# Substitutions in a minibinder against a Deinococcus IPT/TIG protein

The target was an IPT/TIG domain-containing protein from Deinococcus.

Target sequence: MRVFFLSSLLTVGAVGLGLTSCAPAAQVAGVTVTPVLIKLSPAAARGENVTVQGRYLGGPATSKVLLGADGNGAGGYAIPASAVVSWTDSQIVFTVPSNAPVGGSWLYVEVGGMRSTGLPFSVRQ

Starting binder sequence: SPIVDEYFYKLLYYFYLKAKQNGFSQGKINKALAKLAKAYDKFESEDDFKDMGKFFKKEFKKLLAQ

Here is the predicted structure of the unmutated complex.
Amino acid sequence: MRVFFLSSLLTVGAVGLGLTSCAPAAQVAGVTVTPVLIKLSPAAARGENVTVQGRYLGGPATSKVLLGADGNGAGGYAIPASAVVSWTDSQIVFTVPSNAPVGGSWLYVEVGGMRSTGLPFSVRQ
Amino acid sequence: SPIVDEYFYKLLYYFYLKAKQNGFSQGKINKALAKLAKAYDKFESEDDFKDMGKFFKKEFKKLLAQ
């Protein structure tokens, strides 16, 4: 149980450290690493804060949060920079814009032009 | 906990890489990742690592089976 599982995870960890396959200096702006979303609140009203957890989320100068897209990554609109409360490589807090359309969609983060994996997110009334 | 969060992320990233290597569409990958994300709060300590790994393996098998 422990040994086999941990051995498999250690192998995943080695692959997950793809920095070794592309020297850290060679992985500029996530060119070889897709940003990954881990968790976020599934819904929030306009004006409420949403916390997004992930990895390789870059920083606010090179990145944006996209709302209103579909599950295949088509469509969507960027929230304004003023809606971002905080942004680290692993966590974003943003306020749902007051003009965000109500409804269910998918949330993505775009880092240096590379769109992340997506998670469902609904804007509530 | 930071240790549990980091372990969950490593499993999620491996899941994503393996799914991409197997040629699954972004839509199928995103749906699978969303299901995994919903389970995040079930895993609270290092004692849950075994169950977490079994859950990720099970979900990947489901993805392969379509």

All structures and effects on binding were computed rather than measured, each outcome reflecting how a predicted interface scored.

## Round 1

Glycine in place of the binder's Lys31, with alanine in place of Asp41, scored far below the starting design. Lys31 had rested against target Trp106, and Asp41 had formed a salt bridge with target Lys39. The variant could not be placed reliably. Either lost contact, or glycine's tendency to loosen helices, could have been responsible.

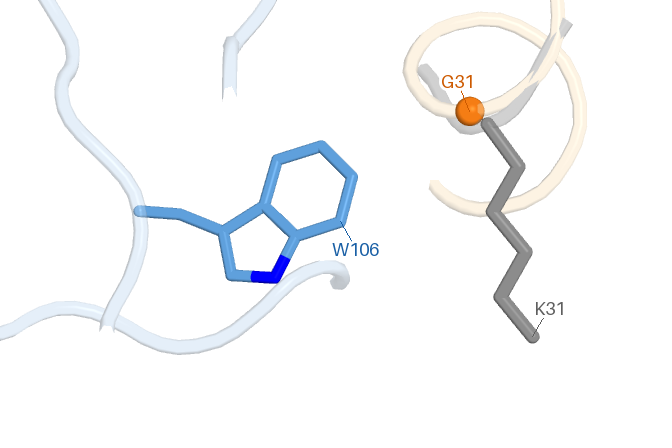
Glycine (orange) in place of Lys31 (gray), overlaid on the earlier pose, with target Trp106 (blue). In every panel, a dashed line is a polar contact in that particular model; the text goes by what most predictions agree on, which may be fewer bonds.

## Round 2

With lysine in place of Gly27 and arginine in place of Lys50, predicted binding was greatly reduced. Gly27 had grazed target Gly71 and Asn72, whereas Lys50, in the binder's third helix, had no stable partner. No dependable binding mode emerged. Crowding of the target loop was plausible, but neither substitution was tested alone.

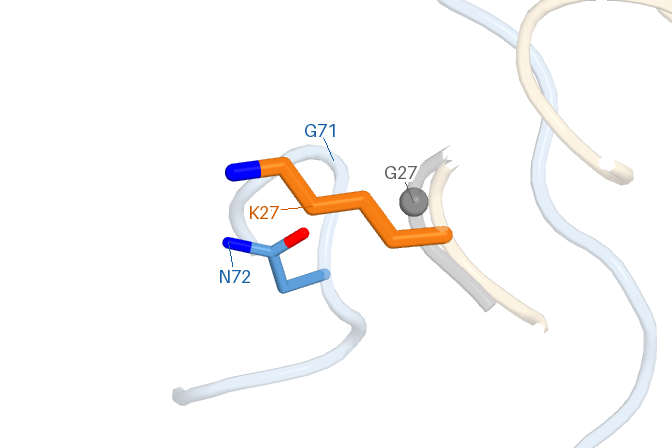
Lysine in place of Gly27, overlaid on the earlier pose, with target Gly71 and Asn72.

## Round 3

Phenylalanine in place of Tyr9 was predicted to be strongly deleterious. This first-helix tyrosine had lain against target Ile38, Arg55 and Tyr56. Removing only its hydroxyl left the binder's placement uncertain, a result those packing contacts did not explain.

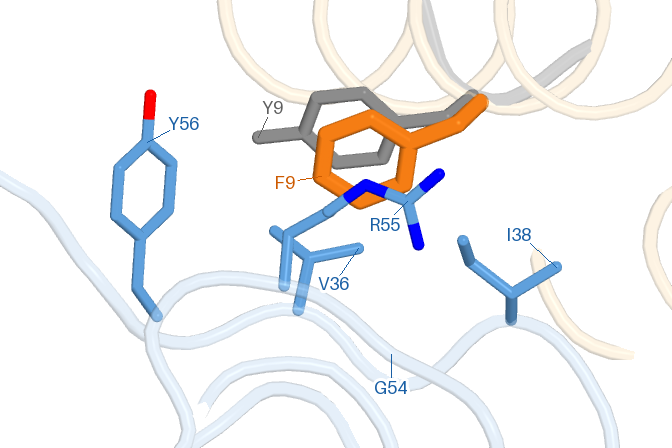
Phenylalanine in place of Tyr9, overlaid on the earlier pose, with target Ile38, Arg55 and Tyr56.

## Round 4

Histidine in place of Gln26 scored below the incumbent, still the starting design. The second-helix glutamine had brushed target Gly71 and Asn72, and the variant had no well-defined position. A rigid ring may have suited this loop less than a flexible chain.

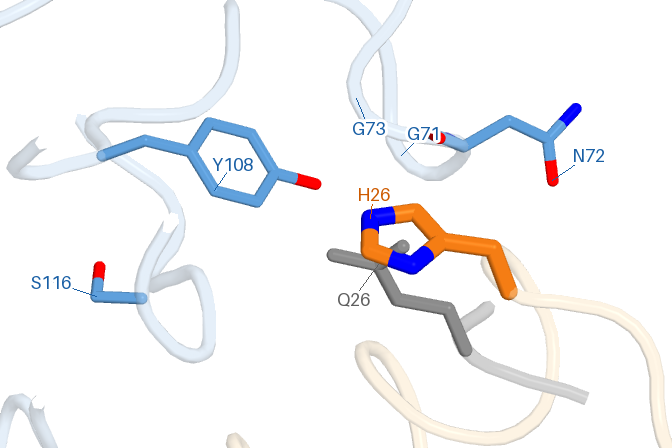
Histidine in place of Gln26, with target Gly71, Asn72 and Tyr108.

## Round 5

Asparagine in place of Leu17 reduced predicted binding. Leu17, in the first helix, had made no consistent target contact, yet the modelled complex became unreliable. The effect was perhaps indirect, since asparagine is more polar and a poorer helix former.

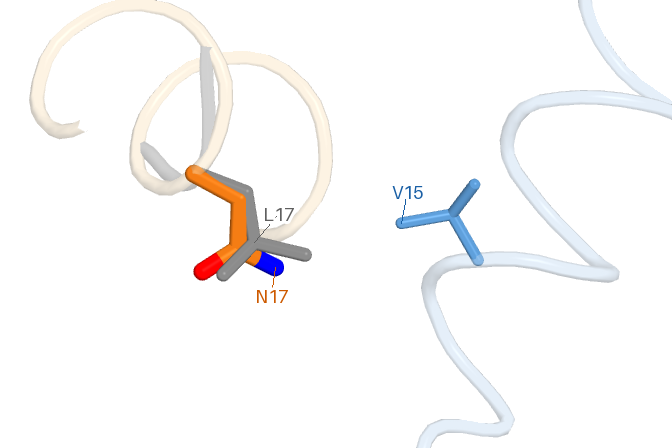
Asparagine in place of Leu17, overlaid on the earlier pose, with target Val15.

## Round 6

Tryptophan in place of Tyr13, together with tyrosine in place of Lys50, was predicted to be deleterious. Tyr13 had leaned on target Val33 and Val36, while Lys50 had no regular contact. The larger ring may have fitted poorly, but the variant's geometry was uncertain and the two effects were inseparable.

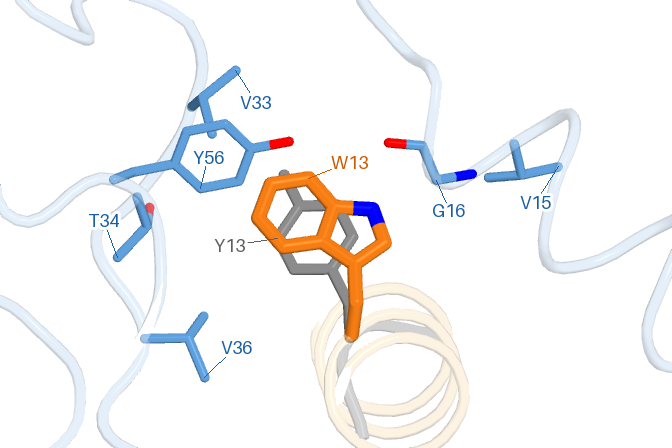
Tryptophan in place of Tyr13, overlaid on the earlier pose, with target Val33 and Val36.

## Round 7

Methionine in place of both Asp5 and Phe8 scored far below the incumbent. In the first helix, Asp5 had skimmed target Arg55 and Phe8 had covered target Ile38. No credible complex remained, possibly because a complementary charge, an aromatic surface or both had gone.

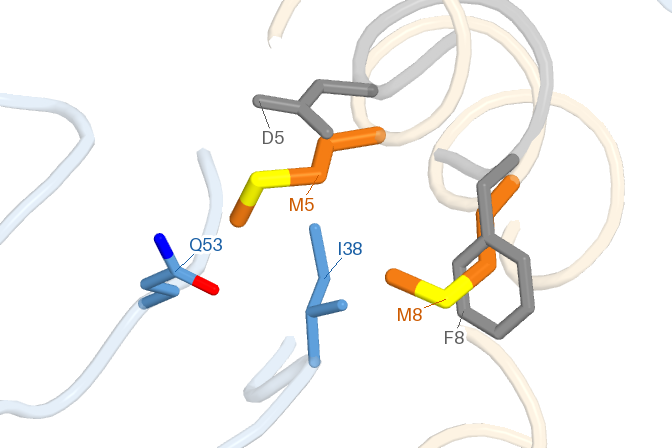
Methionines in place of Asp5 and Phe8, overlaid on the earlier pose, with target Ile38 and Gln53.

## Round 8

Lysine in place of Leu11 and phenylalanine in place of Met52 sharply reduced predicted binding. Neither original residue had engaged the target steadily, so contacts did not explain why the variant's placement became doubtful. Packing among the binder's own helices may have suffered.

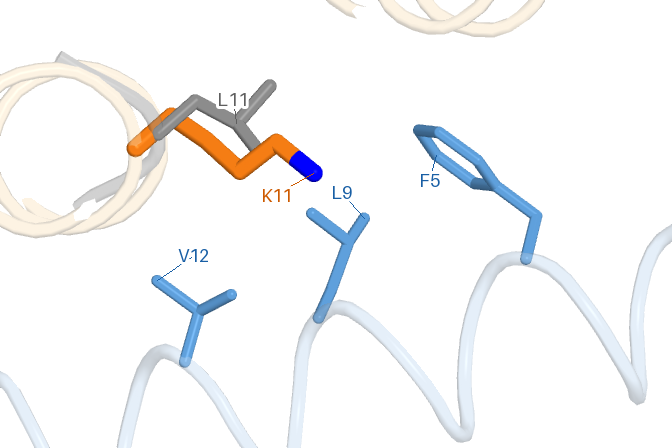
Lysine in place of Leu11, overlaid on the earlier pose, with target Phe5, Leu9 and Val12.

## Round 9

Leucine in place of Ala34, paired with alanine in place of Gly53, was predicted to be highly deleterious. Ala34 had sat against target Pro120, while Gly53, in the third helix, had no lasting target contact. Both substitutions added bulk, but without a trustworthy structure or separate variants, neither could be blamed.

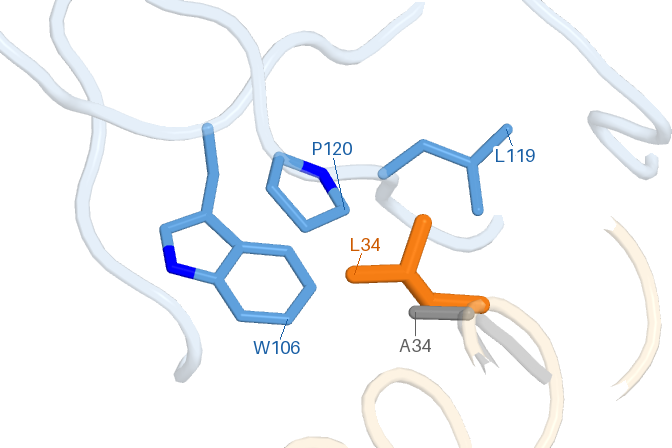
Leucine in place of Ala34, overlaid on the earlier pose, with target Trp106, Leu119 and Pro120.

## Round 10

Tyrosine in place of Leu12 scored far above the incumbent and was carried forward. The first-helix leucine had made nonpolar contact with target Val36 and Ile38. Tyrosine lay against target Leu37 and Ile38 and hydrogen-bonded to the Leu37 backbone, and the binder shifted. The gain probably came from keeping a hydrophobic surface on this strand while satisfying a backbone polar group, which leucine's side chain cannot do.

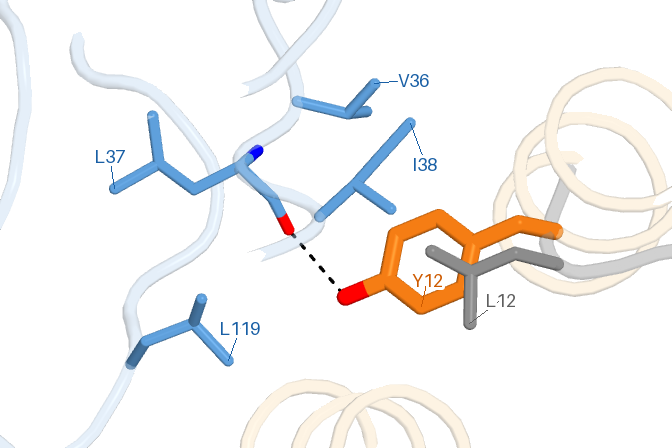
Tyrosine in place of Leu12, with target Val36, Leu37 and Ile38.

## Round 11

Isoleucine in place of Tyr14 left predicted binding essentially unchanged and was not retained. Neither side chain at this first-helix position held a contact with the target, consistent with tolerance of a different shape.

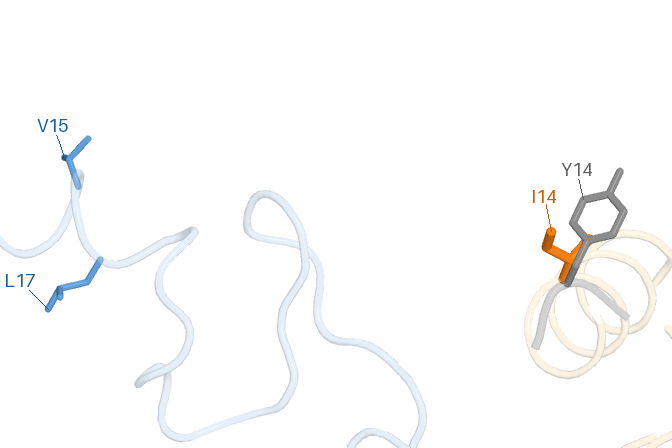
Isoleucine in place of Tyr14, with target Val15 and Leu17.

## Round 12

A variant with tyrosine in place of Leu11 and glutamate in place of Tyr40 scored far below the incumbent. Tyr40 had pressed against target Ile38 and Lys39, Leu11 had no steady partner, and the new complex was poorly defined. Glutamate might have paired with the lysine but would have surrendered the ring's packing. Disruption at binder position 11 was also possible.

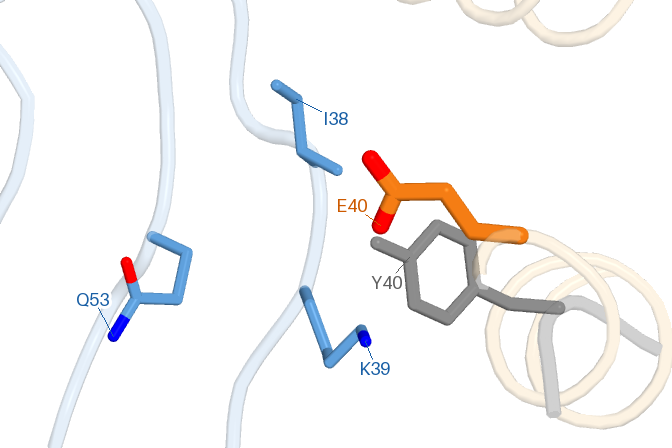
Glutamate in place of Tyr40, with target Ile38, Lys39 and Gln53.

## Round 13

Aspartate in place of Ala37 greatly reduced predicted binding. The second-helix alanine had lightly touched target Ile38 and Leu119, and the variant found no convincing position. Burying a carboxylate beside these hydrophobic residues would probably have been costly.

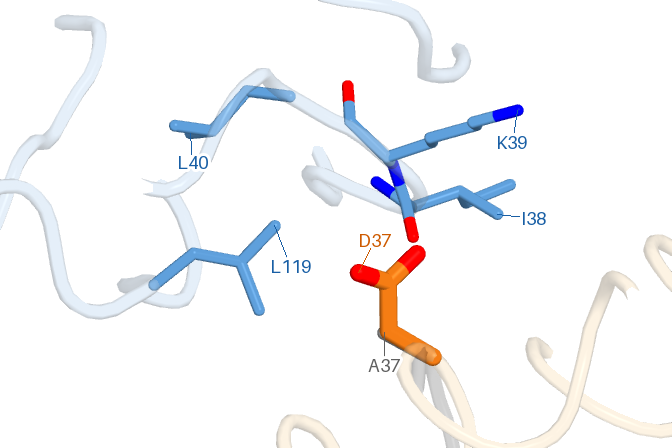
Aspartate in place of Ala37, overlaid on the earlier pose, with target Ile38 and Leu119.

## Round 14

With methionine in place of Gln26 and serine in place of Ala37, predicted binding was improved, and both entered the incumbent. Gln26 had only grazed target Gly71, Asn72 and Thr117, whereas methionine settled against Asn72. Serine turned alanine's marginal contacts into a hydrogen bond to the target's Ile38 backbone and packing against Leu119. Binder Asn30 also gained packing with target Gly118, while binder Gly27 lost a backbone hydrogen bond to target Asn72. The flexible nonpolar chain, the small hydroxyl or both could have supplied the benefit.

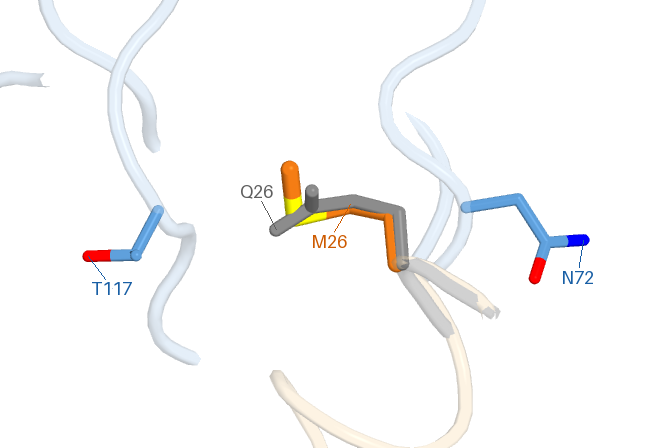
Methionine in place of Gln26, with target Asn72 and Thr117.

## Round 15

Aspartate in place of Ser37 was predicted to be severely deleterious. Serine had bonded to the target's Ile38 backbone and touched Leu119, but aspartate gave no reliable arrangement. As in round 13, its charge was probably unwelcome, and a carboxylate cannot donate a hydrogen bond as a hydroxyl can.

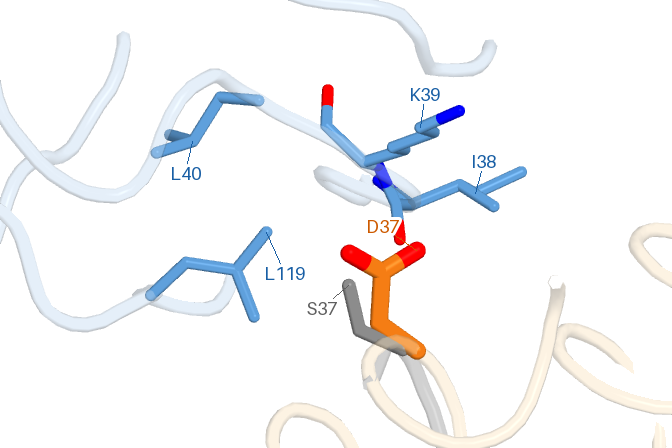
Aspartate in place of Ser37, overlaid on the earlier pose, with target Ile38 and Leu119.

## Round 16

Leucine in place of Ala34, this time alone, was predicted to be neutral, and alanine stayed. Both side chains met target Pro120. Binder Tyr13 gained a hydrogen bond to the target's Thr34 backbone, while binder Ser37 lost its packing against target Leu119, changes that may have cancelled. This cast suspicion on the Gly53 substitution in round 9, although the binder had since changed.

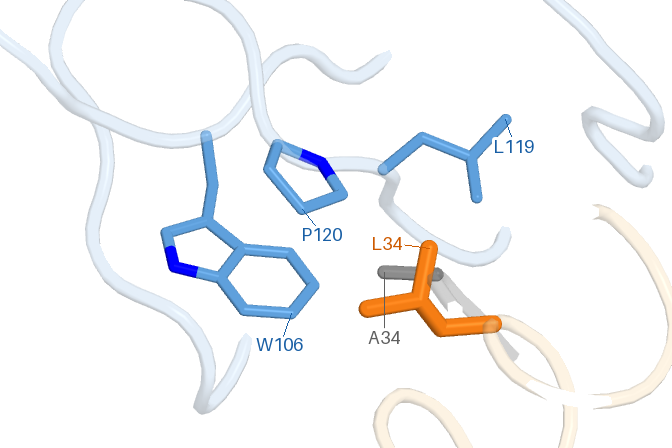
Leucine in place of Ala34, with target Trp106, Leu119 and Pro120.

## Round 17

Phenylalanine in place of Tyr9 scored above the incumbent and was kept. Tyrosine had contacted target Ile38 and Arg55; phenylalanine also reached Val36 and Tyr56 as the binder repositioned. Binder Tyr12 gained contact with target Val36 while binder Tyr16 lost it, and binder Tyr13 packed against target Thr34 and hydrogen-bonded to its backbone.

The same substitution had scored far below the starting design in round 3. The intervening changes at binder positions 12, 26 and 37 presumably allowed the less polar ring to seat differently.

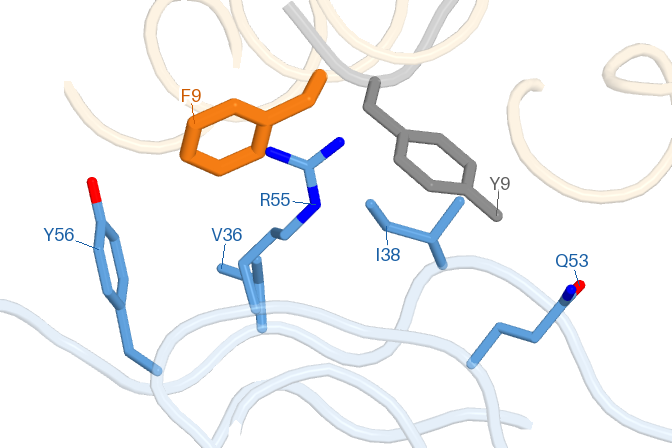
Phenylalanine in place of Tyr9, with target Val36, Ile38, Arg55 and Tyr56.

## What the predictions favored

The best design came from round 17 and scored far above the start, carrying Phe9, Tyr12, Met26 and Ser37.

Final binder sequence: SPIVDEYFFKLYYYFYLKAKQNGFSMGKINKALAKLSKAYDKFESEDDFKDMGKFFKKEFKKLLAQ

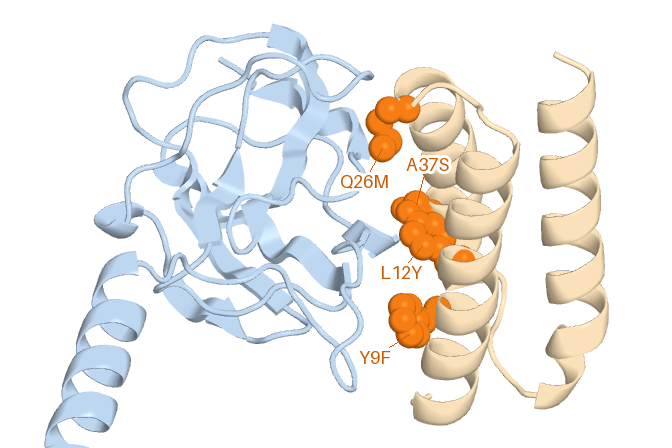
The final complex, with the target pale blue, the binder pale orange and side chains differing from the start as orange spheres.

Two binder helices carried the confidently predicted interface. On the first, the predictions favored aromatic residues at positions 8, 9, 12, 13 and 16, spread over target Thr34, Val36, Leu37, Ile38 and Tyr56. Tyrosines at 12, 13 and 16 added hydrogen bonds, whereas phenylalanine was preferred at 9 only in the later background.

On the second helix, Asn30 hydrogen-bonded to target Tyr108 and the backbones of Gly71 and Gly118. Binder Lys31, Leu33 and Ala34 lay against target Trp106, Thr117 and Pro120, respectively, and binder Tyr40 covered target Ile38 and Lys39. Methionine at 26 and a small, uncharged serine at 37 were favored as a pair. Salt bridges joined binder Glu6 and Asp41 to target Arg55 and Lys39.

The predictions disfavored aspartate at binder position 37 strongly, and histidine at 26 and asparagine at 17 less severely. Paired substitutions also counselled caution, with less certainty, about enlarging Gly27, Tyr13 or Gly53, replacing Leu11, or removing the contacts of Phe8, Lys31, Tyr40 and Asp41.